Client: The target is an RTX toxin-activating lysine-acyltransferase from Sphingomonadales, possibly just one domain of it: MTTQNIGTQTFGAAQPAKTVSQVLGEITWLLSQSATHKNLFISDLEWFVMPAILLEQFRLFPGPNGQPAGLVLWASISEETEQRLREHKVRLSPHEWKGGSNLWLIEMVSPFGGQEEMLVDLAESVFHGKPFKYQIAGPNGVDVVTYNSALN

The starting design is a 75-residue minibinder: REERREEQALFLRFIKSSSLPASTLFLLVILFFAYQYDEFRRENGGVSEEDLDEFIDAFSKFYDYIYNNKAERER

Here is the predicted structure of the unmutated complex.
Amino acid sequence: MTTQNIGTQTFGAAQPAKTVSQVLGEITWLLSQSATHKNLFISDLEWFVMPAILLEQFRLFPGPNGQPAGLVLWASISEETEQRLREHKVRLSPHEWKGGSNLWLIEMVSPFGGQEEMLVDLAESVFHGKPFKYQIAGPNGVDVVTYNSALN
Amino acid sequence: REERREEQALFLRFIKSSSLPASTLFLLVILFFAYQYDEFRRENGGVSEEDLDEFIDAFSKFYDYIYNNKAERER
């Protein structure tokens, strides 16, 4: 077993937090790598990501080389907003992202895979084992899935 | 600070009087709020829950105005 010189290689954890501009750049790059997202207009970022960024209801996942590999956006929504999401793919207004207590994964961007790992991390680190919901494509437009973590 | 609220008020007046396309106005709002958020966090060492609520409330006013009065995509 080889002992390393730990004292000189340890940096404090007080790295500067990423700026909103930096986060926007990373998210935009990641969206450009996704076949389903690459054709979004730049103006769509206002409703698509900005509420989540300003509320800090997002998580970027780094890849092996530190570049972005995944993104999740989540919301805590009202019963009224949830009813609309059960029936249609809808754009949330900024107020709706923190309008209630119903936990939803709004978007997952994972052009390089890793969806399961990202769901587990969201369940454990953000929702702390509480169930959450998300949409999938269905025969009538959308279906809703409830993610139940088996973690205690 | 009151300076950030004053800046928001001036910017909203600009948005209201502008003839720019809605897509351009949305982009300007994105950049404006990215700037304000980053400056606020830098000056105060963080953002509290009440601060987040204030930012989302302010952002929502710009969003609602542009969407209801300028946007060409309403469906």

How does it sit?

Consultant: Every structure and outcome here is computed, with no measured affinity behind it. The binder lays its second and third helices against a mostly helical surface. Its I30, A34, I56 and F59 cover a hydrophobic patch that includes the target's V20, L45, M50, P51, L54, L55 and P94. Around that patch, binder F26 and Y63 lie against target E46, Y37 and L52 meet target E56, and E49 and D53 form salt bridges with target K98.

Client: What does D38Y do in the binder's second helix?

Consultant: Predicted binding is sharply reduced. D38 rests against the target's T19 and V20 and hydrogen bonds to the V20 backbone. With tyrosine, the binder cannot be placed reliably at all. A bulky ring is probably a poor substitute for a small carboxylate so close to the target's main chain.

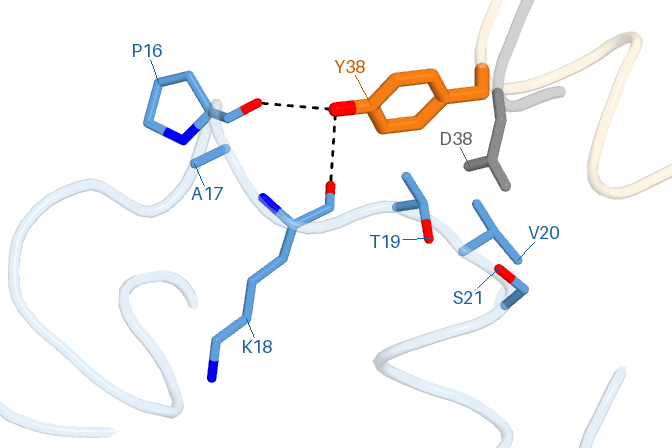
D38Y near target T19, V20 and S21, with the old side chain in gray, the new one in orange and target residues in blue. The close-ups each come from a single predicted structure, whose polar contacts are dashed; only those that persist from model to model count as bonds in the text.

Client: And R73N, near the binder's end?

Consultant: Predicted binding is essentially unchanged. Neither residue makes lasting contact with the target from this loop, so the starting design remains the running best.

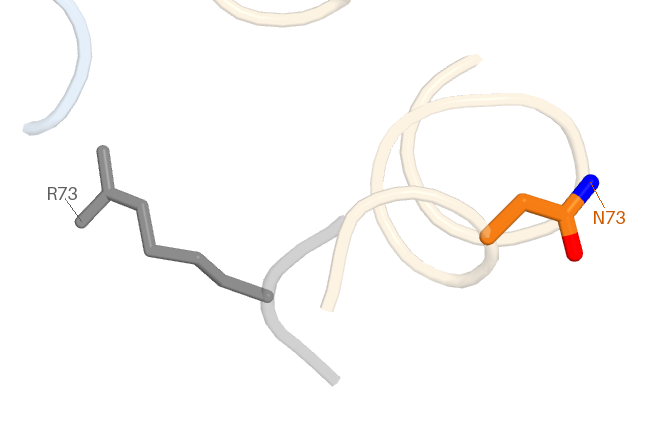
R73N, with the old binder laid onto the new pose and no target residue close enough to draw.

Client: How about L52K, in the third helix?

Consultant: That design ranks higher and becomes the running best. Leucine lies against the target's L55 and E56. Lysine keeps both contacts and adds a salt bridge to E56, so its long chain plausibly does the leucine's job while its tip complements the acid. Elsewhere, binder L27 reaches target I42, and binder Y37 and I56 make new contacts with target L54.

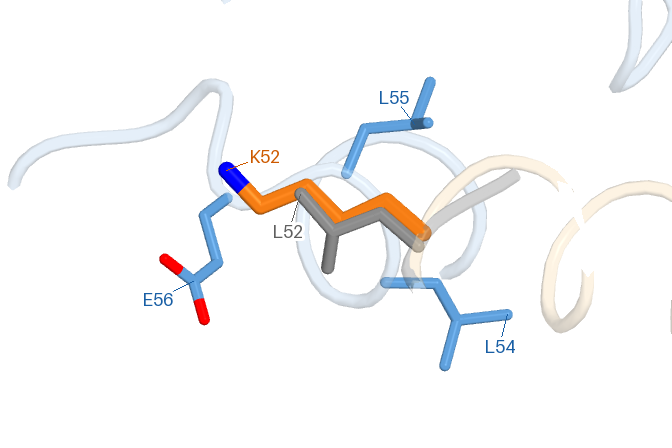
L52K beside target L54, L55 and E56.

Client: What if Y37R is added to that?

Consultant: It is expected to enhance affinity, and the running best now carries both mutations. Tyrosine touches the target's V20, L54 and E56, hydrogen bonding to E56 and the L54 backbone. Arginine keeps the V20 and L54 interactions and meets E56 with a salt bridge, which likely suits that acid better. Binder D38 also gains hydrogen bonds to target S21, although R41 loses its bond to the target's K18 backbone.

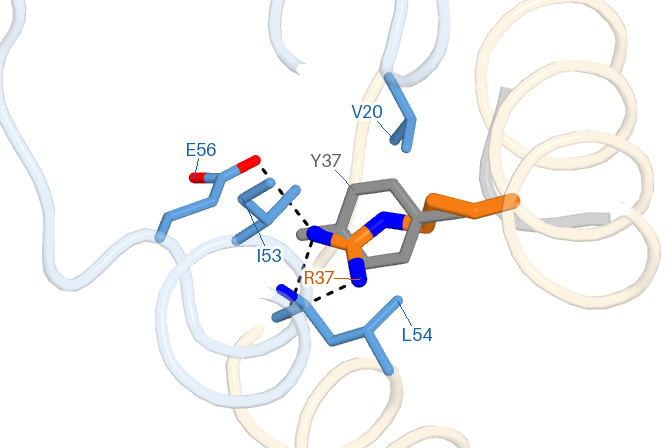
Y37R among target V20, I53, L54 and E56.

Client: What happens with D38E?

Consultant: The design is inferior by the score. Aspartate now hydrogen bonds to the target's V20 and S21 backbone and the S21 side chain, whereas glutamate retains only a contact with T19. The charge is the same, so the extra carbon presumably moves the carboxylate out of position.

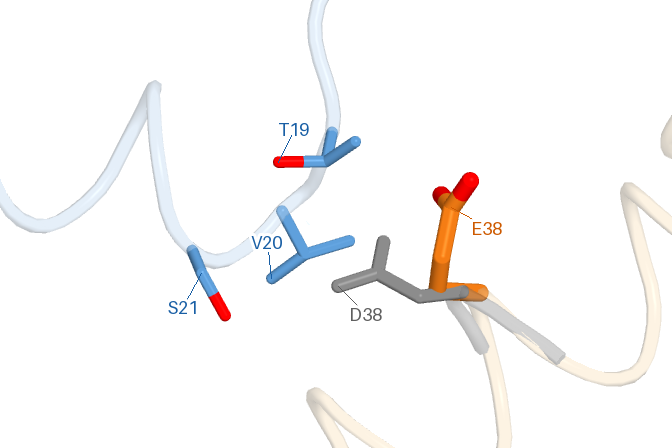
D38E next to target T19, V20 and S21.

Client: And I30Y, in the second helix?

Consultant: It ranks far lower. Isoleucine nestles among the target's L24, L45, E46 and M50. Tyrosine gives up both leucines and turns toward W47, hydrogen bonding to the E46 and W47 backbone. Binder F26 and F59 also lose contacts. The new bonds apparently cannot make up for a poor fit in this hydrophobic recess.

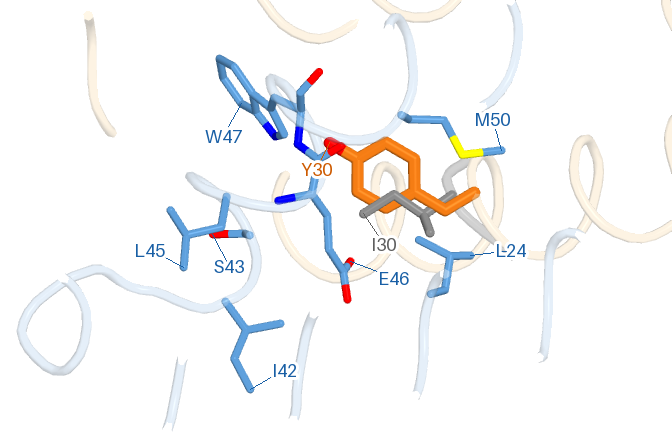
I30Y with target L24, L45, E46, W47 and M50.

Client: How does I56L fare in the third helix?

Consultant: It ranks about level with the running best, which stays. Leucine still covers the target's P51, L55 and P94 but no longer reaches L54. This spot seems to accept either branched hydrophobic shape.

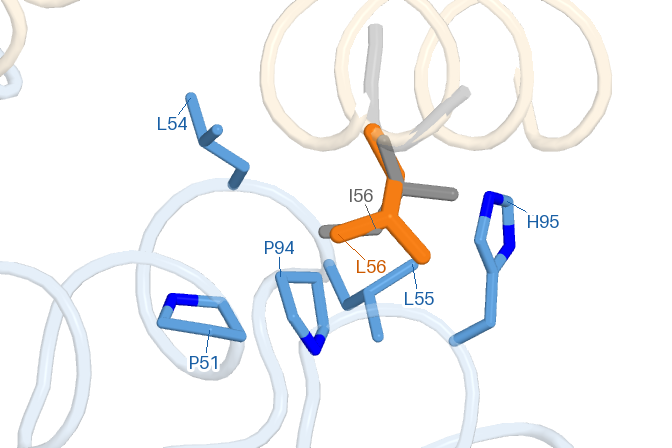
I56L against target P51, L54, L55 and P94.

Client: What about D38G?

Consultant: That is expected to reduce affinity greatly. Glycine has no stable contact with the target, so the hydrogen bonds to V20 and S21 vanish, and binder I30 slips off target L24. Glycine may also weaken the helix. Together with tyrosine and glutamate, it suggests that both aspartate's length and its carboxylate matter.

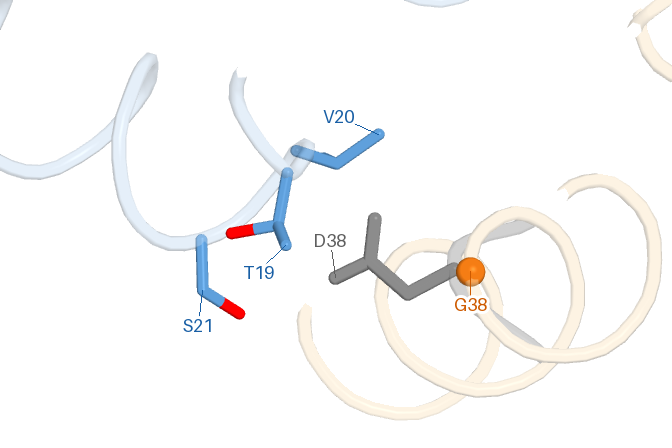
D38G near target T19, V20 and S21.

Client: And I30V?

Consultant: The score hardly moves, and isoleucine stays. Valine, one carbon smaller, loses the target's L45 but still touches L24, E46 and M50, which appears to be enough.

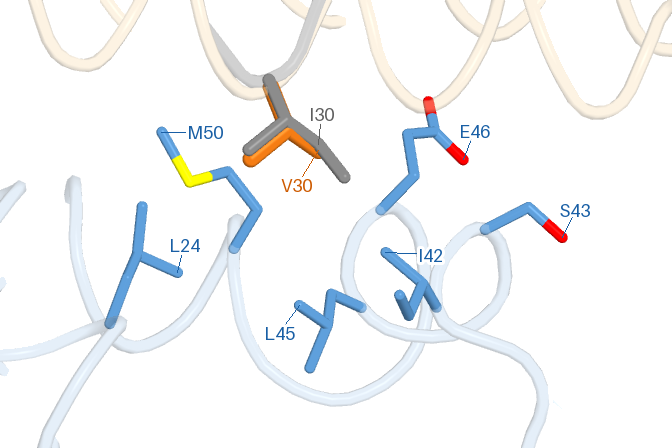
I30V among target L24, L45, E46 and M50.

Client: What does F26R do, a helical turn away?

Consultant: Predicted binding is improved, and the mutation joins L52K and Y37R in the running best. Phenylalanine lies against the target's S43 and E46. Arginine leaves S43, which binder L27 picks up, and forms a salt bridge with E46. Binder R41 also regains its bond to the target's K18 backbone. A polar side chain is probably a better neighbor for E46 than a nonpolar ring.

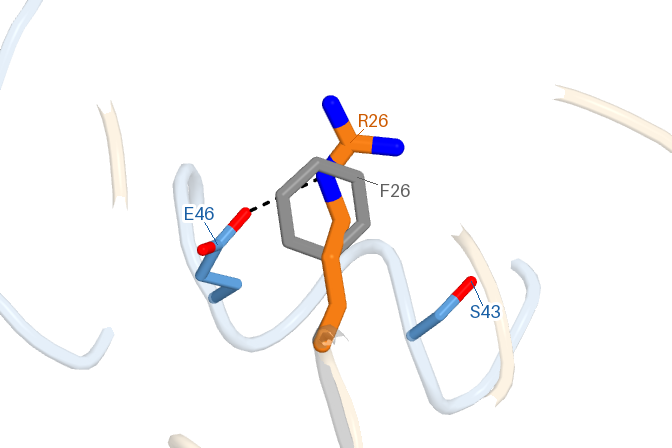
F26R beside target S43 and E46.

Client: How about V29K, also near target E46?

Consultant: This design is far inferior by the score. Valine only grazes E46, yet with lysine no dependable bound arrangement emerges. The contacts do not explain so large a drop, but a nearby acid is evidently no guarantee that a positive charge will help.

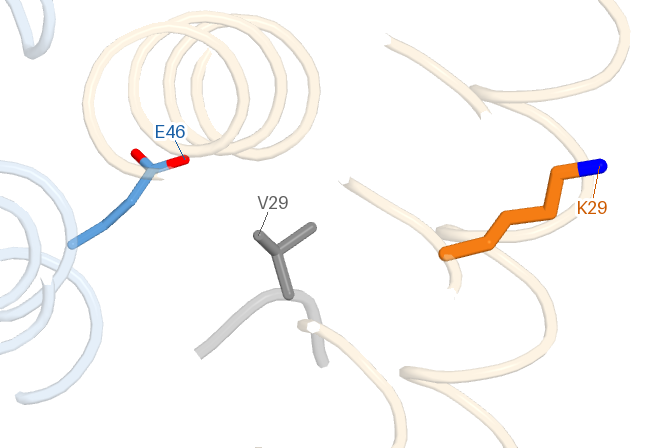
V29K near target E46, with the variant laid onto the earlier design's pose.

Client: What comes of I30A?

Consultant: Predicted binding is reduced. Alanine touches the target's E46 and M50 but reaches neither L24 nor L45, and binder L27 and Y63 lose contacts too. Since valine still reaches L24 and holds its rank, alanine likely leaves the recess underfilled.

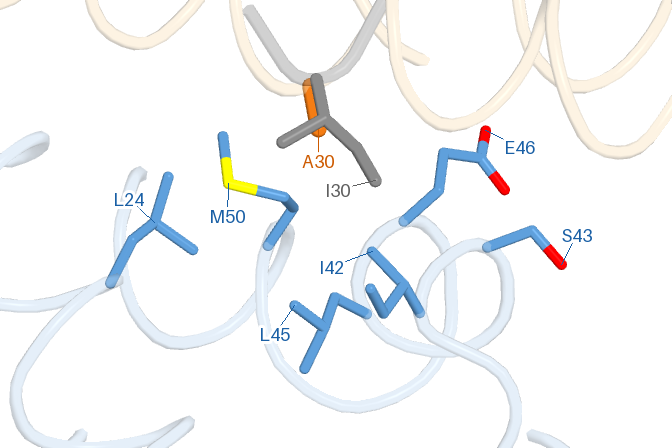
I30A with target L24, L45, E46 and M50.

Client: And I30W?

Consultant: It ranks much lower than the running best. Tryptophan keeps the target's L24, L45 and M50 but loses E46. Binder L27 comes away from target I42 and S43, and R37 trades its backbone bond with target L54 for one with K18. As with tyrosine, the ring seems too large to fit without disturbing the helix's other contacts.

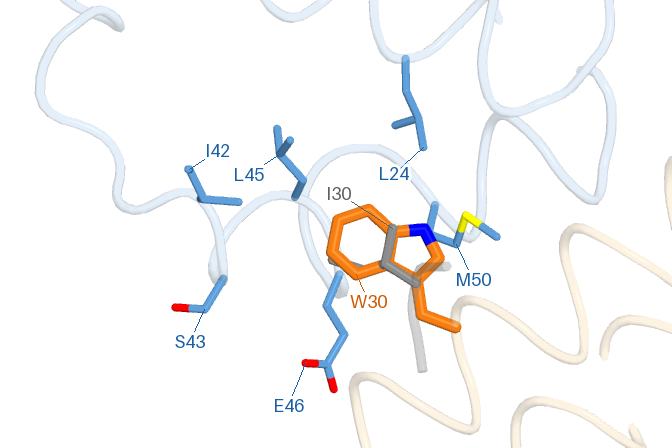
I30W among target L24, L45, E46 and M50.

Client: What does R26N do?

Consultant: Predicted binding is about the same, so arginine is retained. Asparagine still touches the target's E46 without the salt bridge, while binder Y63 and Y67 pick up target R91. Either those contacts compensate, or polarity matters more than charge at position 26.

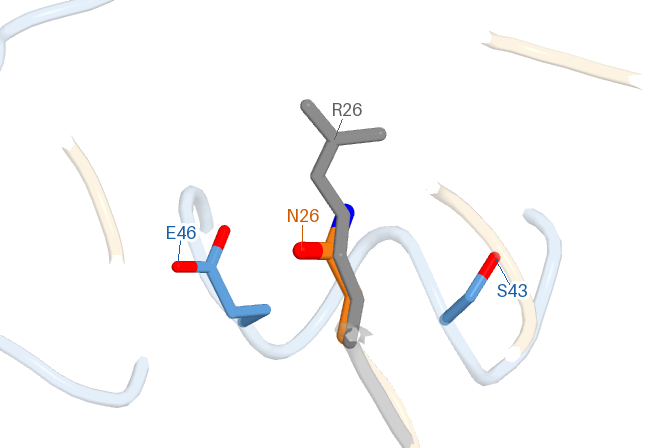
R26N next to target S43 and E46.

Client: How does F59Y do in the third helix?

Consultant: The design ranks neither higher nor lower, and phenylalanine stays. Both rings sit against the target's M50, P51, L54 and P94. Tyrosine exchanges a packing contact with E46 for a hydrogen bond to its backbone, with no evident net gain.

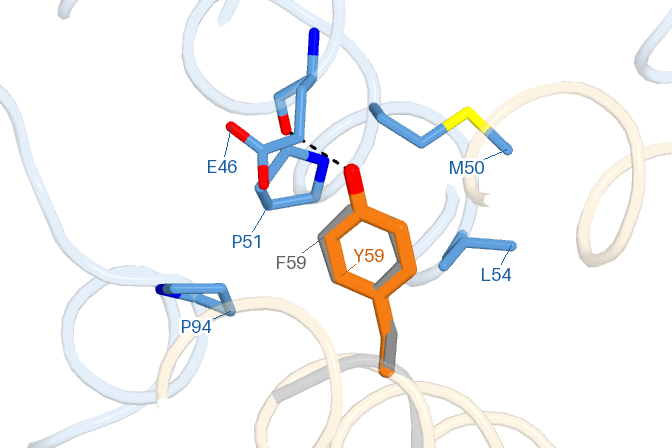
F59Y against target E46, M50, P51, L54 and P94.

Client: And S23H, in the second helix?

Consultant: No real change in affinity is expected. Serine and histidine each only brush the target's S43. Binder L27 loses target I42 and S43 while I30 gains S43, and the running best stands.

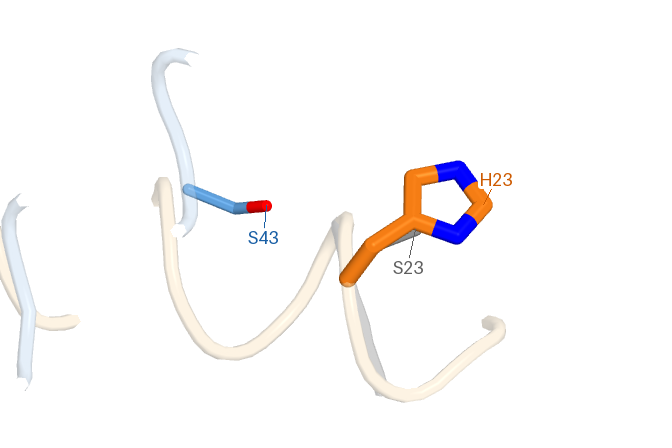
S23H near target S43.

Client: What about S23Q?

Consultant: By the score it is on a par with the running best, so serine stays. Glutamine also just skims the target's S43, and binder L27 again loses I42 and S43. This edge of the interface appears to contribute little.

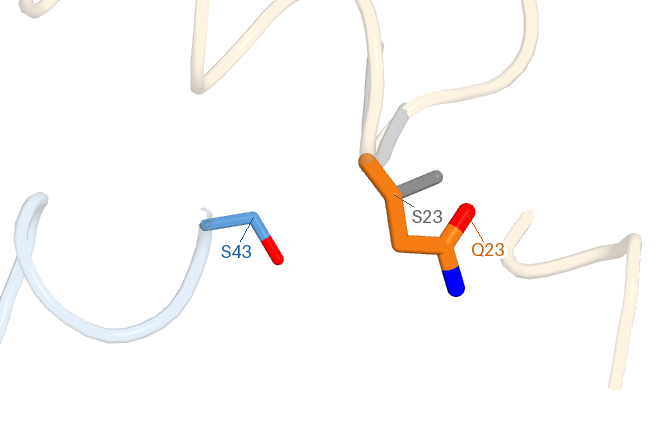
S23Q near target S43.

Client: Which design is best overall?

Consultant: The one carrying F26R, Y37R and L52K. It ranks far above the start, and its interface is predicted with confidence. Its sequence is: REERREEQALFLRFIKSSSLPASTLRLLVILFFAYQRDEFRRENGGVSEEDKDEFIDAFSKFYDYIYNNKAERER

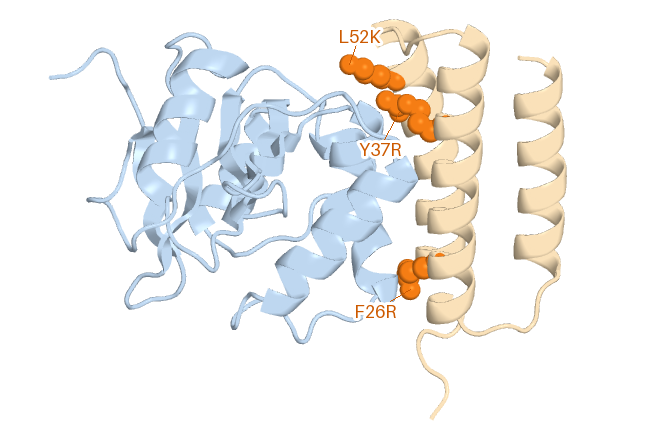
The whole final complex, with the target in pale blue, the binder in pale orange and the side chains changed by F26R, Y37R and L52K as orange spheres.

Client: So what does this target want from a binder?

Consultant: The predictions favor a snug hydrophobic center with a polar, complementary rim. In the center, binder position 30 takes isoleucine or valine against the target's L24 and M50. Position 56 takes isoleucine or leucine over P51, L55 and P94, and position 59 takes phenylalanine or tyrosine.

At the rim, they favor arginine at 37 and lysine at 52 around the target's E56, and arginine or asparagine at 26 beside E46. Aspartate at 38 is preferred for its hydrogen bonds to target V20 and S21. Binder E49 and D53 pair with target K98, though no mutation tests their worth, and positions 23 and 73 tolerate the changes tried.

The predictions argue against large rings or alanine at 30, lysine at 29, and tyrosine, glutamate or glycine in place of D38.